The starting design is a 71-residue minibinder against a type 1 glutamine amidotransferase from a Gemmatimonadaceae bacterium.

Target sequence: MTGSLNGRKVAVLATNGFEYSELKEPVDALKEAGADVRIVSLQPGEIQGITKGEPSGTVRVDDLVTAVDAKDFDALILPGGSKNPRTLSENSDAVAFARSFMESDKPVAAICHGPLVLVAADAVKGRTLTSTPKVKDEMEAAGASWVDKTVSVDQKLVTSRSPADLPQFCDKLLSMLATAIDERKLDKTIEQSFPASDPMPGPTAL

Starting binder: SRRRRRRVTISFLRDGVLRVKPYEINDDGSEEDEEKEFNLRLALRVVFRQLRRGEIDVIIVIENGVVFIFR

All structures and binding outcomes here are computational estimates, and none has been measured.

The binder lays its first helix across a mostly helical patch of the target. Binder Phe38 rests against target Arg86, Ser89 and Glu90, and binder Leu42 against target Val119 and Ala120. Salt bridges surround them, including binder Arg41 to target Glu90 and binder Arg49 and Arg53 to target Asp122. Two binder strands run alongside and meet target Asp137, Glu138, Glu140 and Ala141.

## Mutant 1: N39L

The N39L mutant's predicted grip on the target is far tighter than the starting design's. On the binder helix, Asn39 touches only target Glu138, whereas leucine keeps that contact and also reaches target Leu116 and Val135. A nonpolar side chain probably suits these hydrophobic neighbours better than an amide does. Binder Glu35 also gains a salt bridge to target Arg86, and binder Gln50 a hydrogen bond to the backbone of target Ala141. This mutant becomes the working design.

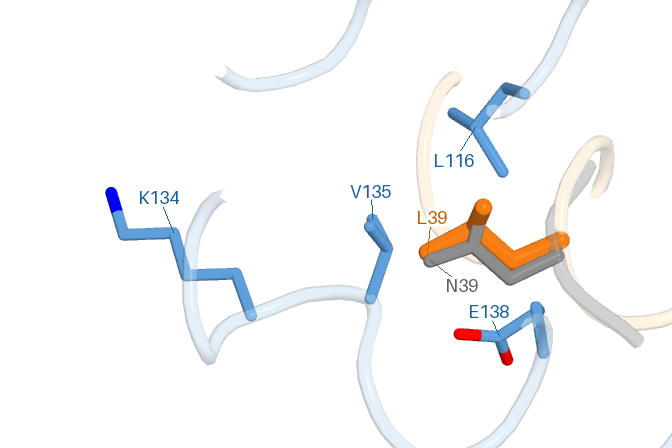
N39L beside target Leu116, Lys134, Val135 and Glu138, with the old side chain gray, the new one orange and target residues blue. The close-ups each come from a single predicted structure, whose polar contacts are dashed; the discussion ignores those that don't recur across predictions.

## Mutant 2: E35W/R41N/L42F

The thing to know about E35W/R41N/L42F is that it greatly weakens the modelled interaction. Both new rings on the binder helix find extra packing, including against target Leu116. However, the salt bridges from binder Glu31 and Glu35 to target Arg86 disappear, as does the one from binder Arg41 to target Glu90. Added bulk seems a poor trade for those charge pairs, though no single mutation can be blamed. None is kept.

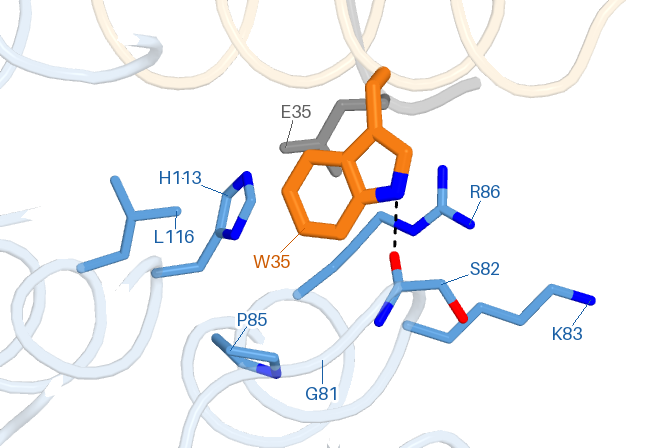
E35W among target Gly81, Ser82, Lys83, Pro85, Arg86, His113 and Leu116.

## Mutant 3: Y23H/F38Y

Against this target, Y23H/F38Y is predicted to be a far worse binder than the working design. It alters both Tyr23, which hydrogen-bonds from the binder's second strand to target Glu138, and Phe38 on the binder helix. The mutant cannot be placed reliably on the target, so its contacts are unknown. The shorter histidine might miss the hydrogen bond, or the added hydroxyl might fit poorly. Both mutations are dropped.

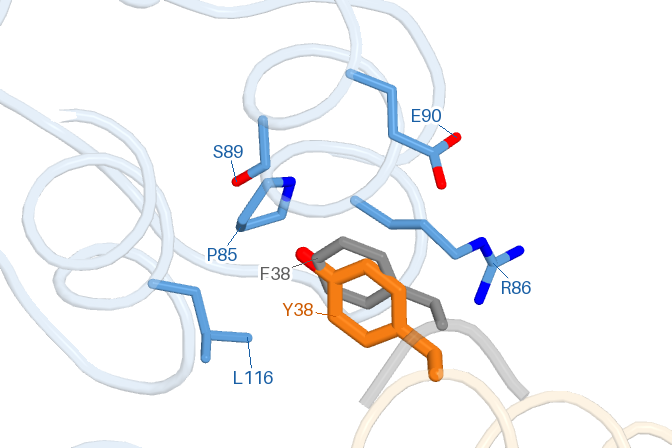
F38Y laid onto the earlier design's pose, near target Pro85, Arg86, Ser89, Glu90 and Leu116.

## Mutant 4: K21I/D57S

Carrying K21I/D57S, the binder outperforms the working design in predicted binding. On its second strand, Lys21 forms salt bridges with target Asp137 and Glu140. Isoleucine keeps only the packing against Asp137, while binder Arg19 takes over the bridge to Glu140, which may offset the lost charge. Binder position 57, on the third strand, has no steady target contact before or after. The two effects cannot be separated, and both mutations carry forward.

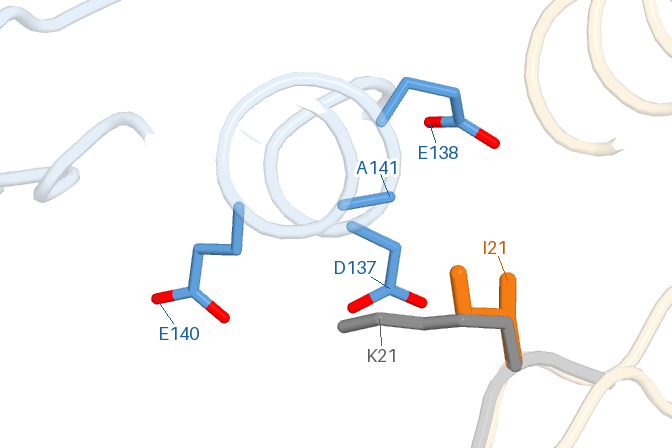
K21I beside target Asp137, Glu138, Glu140 and Ala141.

## Mutant 5: E34I

Computed engagement of the target persists about unchanged with E34I. On the binder helix, Glu34 has a salt bridge to target Arg86, and isoleucine packs against that arginine instead. The bridge may be dispensable because binder Glu31 and Glu35 also pair with it. The working design keeps Glu34.

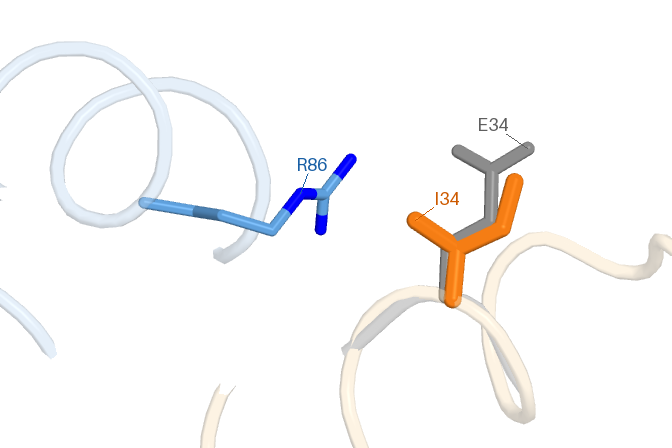
E34I next to target Arg86.

## Mutant 6: Y23K/F38M/E55S

The Y23K/F38M/E55S mutant's modelled grip is far looser than the working design's. It replaces the tyrosine that bonds to target Glu138, the ring lying against target Arg86, Ser89 and Glu90, and the loop glutamate paired with target Lys125. No trustworthy bound arrangement emerges to explain the loss. Like mutant 3, it changes binder Tyr23 and Phe38 together, suggesting that at least one matters. The set is discarded.

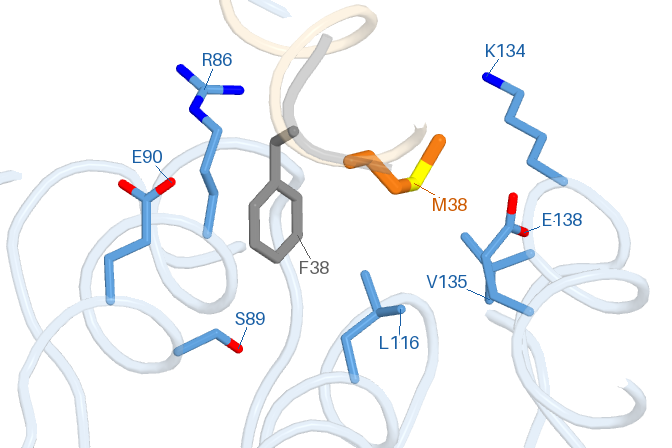
F38M laid onto the earlier design's pose, near target residues including Arg86, Ser89, Glu90 and Leu116.

## Mutant 7: F38Y/R41K/L42F

The main point about F38Y/R41K/L42F is that it weakens the predicted interaction. Along the binder helix, Tyr38 loses touch with target Ser89, and Lys41 fails to hold target Glu90 despite its positive charge. Binder Phe42 adds contacts with target Leu116 and Glu138, but binder Arg19, Glu31 and Glu35 lose their salt bridges. The larger ring at 42, shared with mutant 2, may shift the helix, although neither mutant isolates it. The working design stands.

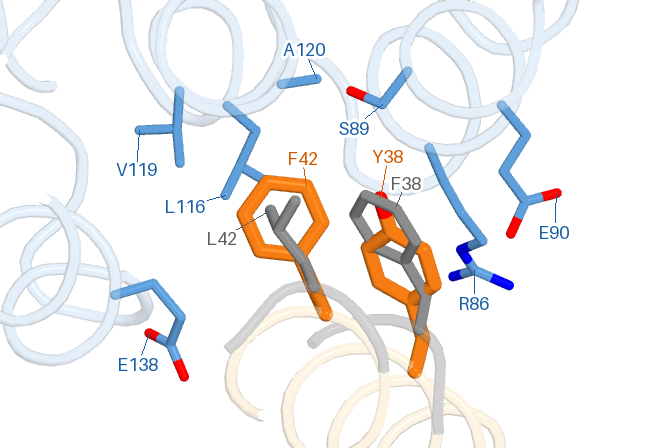
L42F and F38Y with target Arg86, Ser89, Glu90, Leu116, Val119, Ala120 and Glu138.

## Mutant 8: V47L

With V47L, the binder roughly matches the working design in computed binding. Val47 on the binder helix only grazes target Ala141, and the longer leucine settles against it. Fuller contact with this small side chain apparently adds little, and Val47 stays.

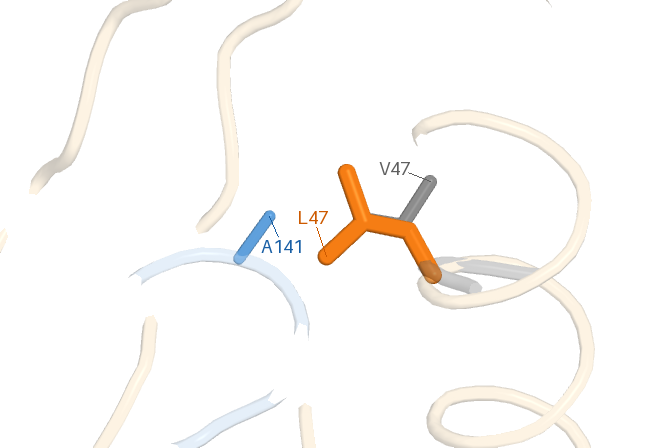
V47L next to target Ala141.

## Mutant 9: Q50W

Predicted engagement of the target wanes with Q50W. Tryptophan on the binder helix packs against target Ala142 but gives up glutamine's hydrogen bond to the backbone of target Ala141. Binder Arg14 loses its bond to the backbone of target Glu140 and sits near the like charge of target Lys125, while binder Glu35 loses its bridge to target Arg86. The bulky ring seems to disrupt more than it adds, and it is not kept.

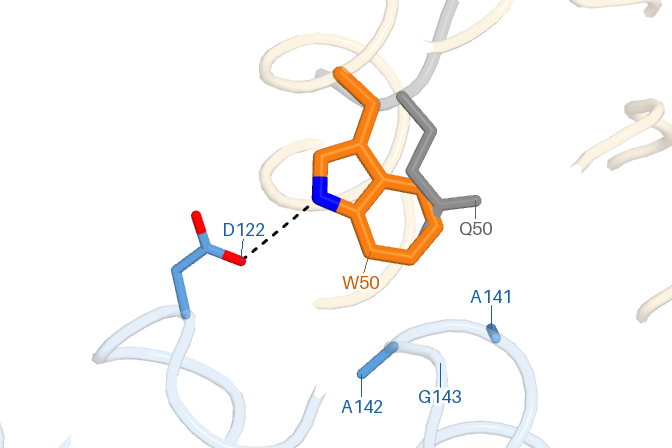
Q50W beside target Asp122, Ala141, Ala142 and Gly143.

## Mutant 10: I10V

The I10V mutant's expected grip is about as tight as before. Neither side chain at this position on the binder's first strand makes lasting contact with the target, which fits the neutral result. Ile10 remains.

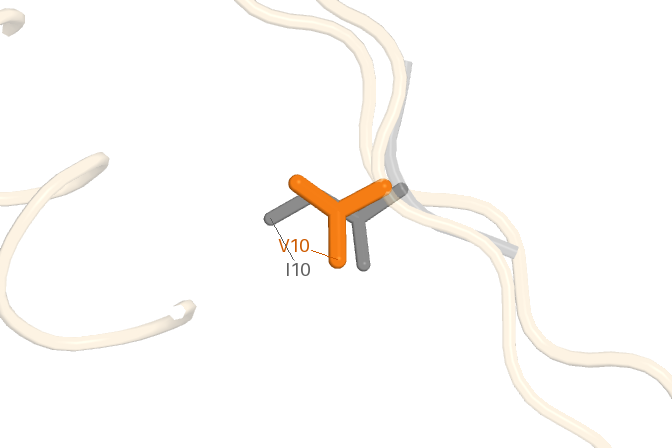
I10V, with no target residue close enough to draw.

## Mutant 11: F12Y/E34I/I56V

What matters about F12Y/E34I/I56V is that it strengthens the modelled interaction. On the binder's first strand, Tyr12 keeps phenylalanine's packing against target Ala141 and adds a hydrogen bond to its backbone. Binder Ile34 again trades a salt bridge for packing against target Arg86, and binder loop position 56 has no steady target contact either way. The new bond is a plausible contributor, since E34I alone is neutral, but F12Y is not isolated. All three enter the working design.

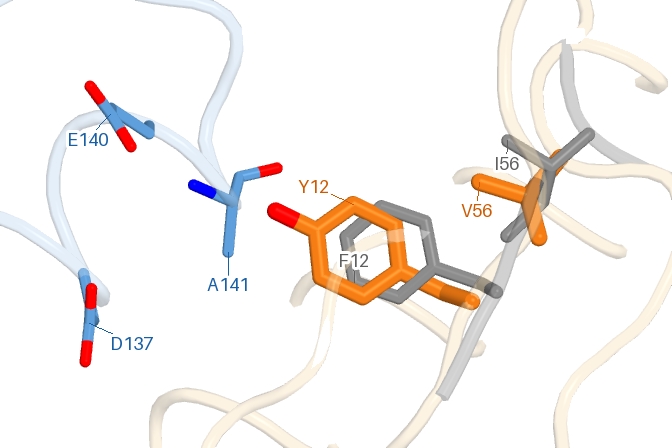
F12Y and I56V, with target Asp137, Glu140 and Ala141.

## Mutant 12: I21F/F38W

For this target, I21F/F38W is computed to be a far worse binder than the working design. Binder Phe21 extends isoleucine's contact with target Asp137 to include Ala141. Binder Trp38 still lies against target Arg86 and Ser89, reaches Leu116 and hydrogen-bonds to Glu90. Meanwhile, binder Ile34, Arg41 and Leu42 lose contacts with target Arg86, Glu90 and Ala120, respectively. Two larger rings may keep the helix from seating well, and neither is retained.

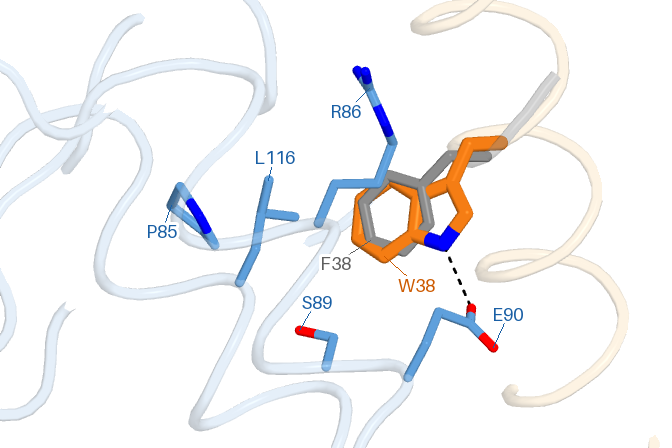
F38W among target Pro85, Arg86, Ser89, Glu90 and Leu116.

## Mutant 13: R19D

The binder carrying R19D is about level with the working design in predicted binding. Reversing this second-strand charge removes the salt bridge to target Glu140, and binder Tyr12 also loses its hydrogen bond to target Ala141. The contacts do not explain why this costs so little, and the result cautions against crediting either bond for the earlier gains. Arg19 stays.

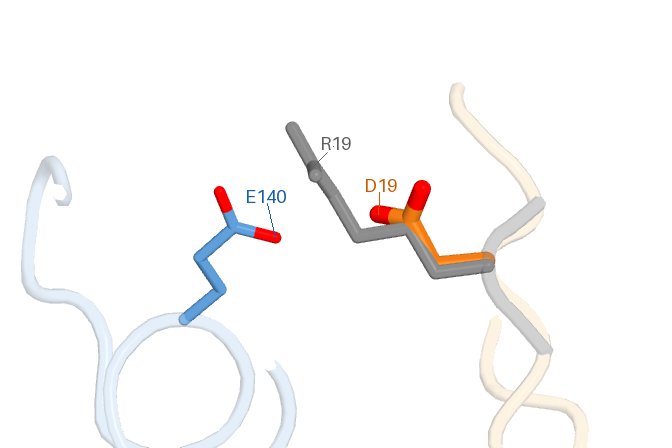
R19D near target Glu140.

## Mutant 14: F38W

Modelled engagement holds about steady with F38W alone. Tryptophan again adds packing against target Leu116 and a hydrogen bond to target Glu90. Binder Arg45 replaces Arg41 as that glutamate's salt-bridge partner, while binder Ile34 loses its packing and Glu35 its bridge with target Arg86. Gains and losses appear to cancel, which implicates I21F, alone or combined with F38W, in mutant 12's decline. The working design keeps Phe38.

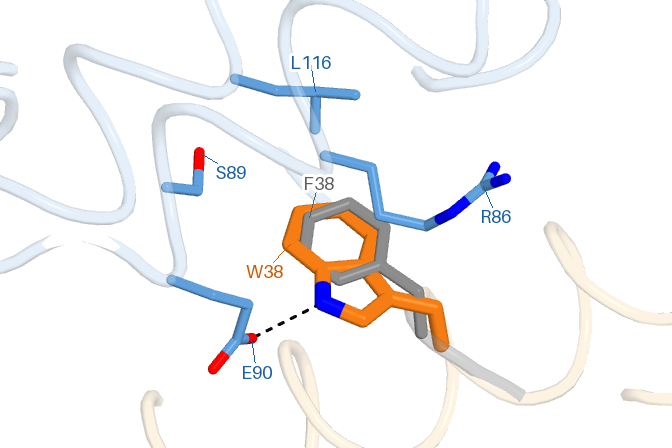
F38W beside target Arg86, Ser89, Glu90 and Leu116.

## Mutant 15: E35R

The E35R mutant's predicted grip is far looser than before. On the binder helix, Glu35 touches target Ser82 and pairs with target Arg86. An arginine here would plausibly repel that partner, but the mutant has no dependable modelled placement to confirm this. Glu35 is retained.

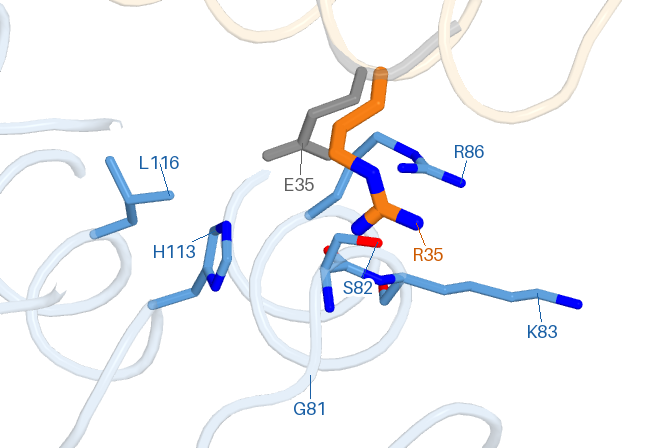
E35R laid onto the earlier design's pose, near target Gly81, Ser82, Lys83, Arg86, His113 and Leu116.

## The final design

The best design is mutant 11, which carries F12Y/K21I/E34I/N39L/I56V/D57S relative to the start. It is predicted to bind far better than the starting design, with a confidently modelled interface.

Final binder: SRRRRRRVTISYLRDGVLRVIPYEINDDGSEEDIEKEFLLRLALRVVFRQLRRGEVSVIIVIENGVVFIFR

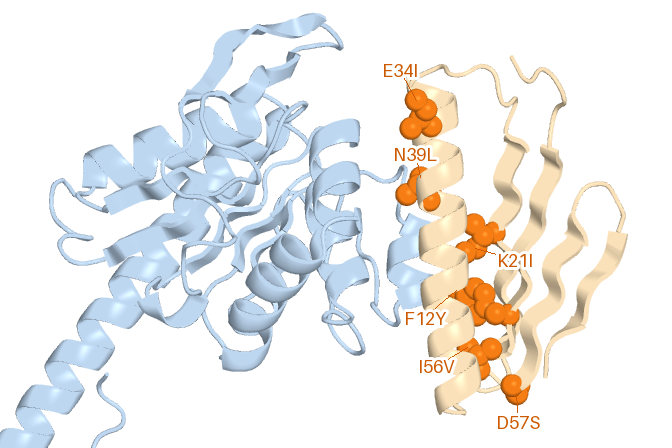
The final complex, with the target pale blue, the binder pale orange and side chains that differ from the start as orange spheres.

The predictions favor a binder helix with a hydrophobic centre. Leucine at 39, against target Leu116 and Val135, is the clearest single gain. Binder Leu42 and Phe38 flank it, with tryptophan tolerated at 38. Around this centre, the favored designs offer complementary charges: binder Glu31 and Glu35 for target Arg86, binder Arg41 for target Glu90, binder Arg49 and Arg53 for target Asp122, and binder Glu55 for target Lys125. They also keep hydrogen-bonding side chains, with binder Tyr23 facing target Glu138 and binder Tyr12, Arg14 and Gln50 facing the target backbone around Ala141.

On the binder, the predictions disfavor arginine at 35, tryptophan at 50, Phe21 together with Trp38, replacing Tyr23 and Phe38 at once, and combinations that enlarge Leu42 while removing Arg41. Extra packing is not expected to help when it displaces the surrounding salt bridges and hydrogen bonds.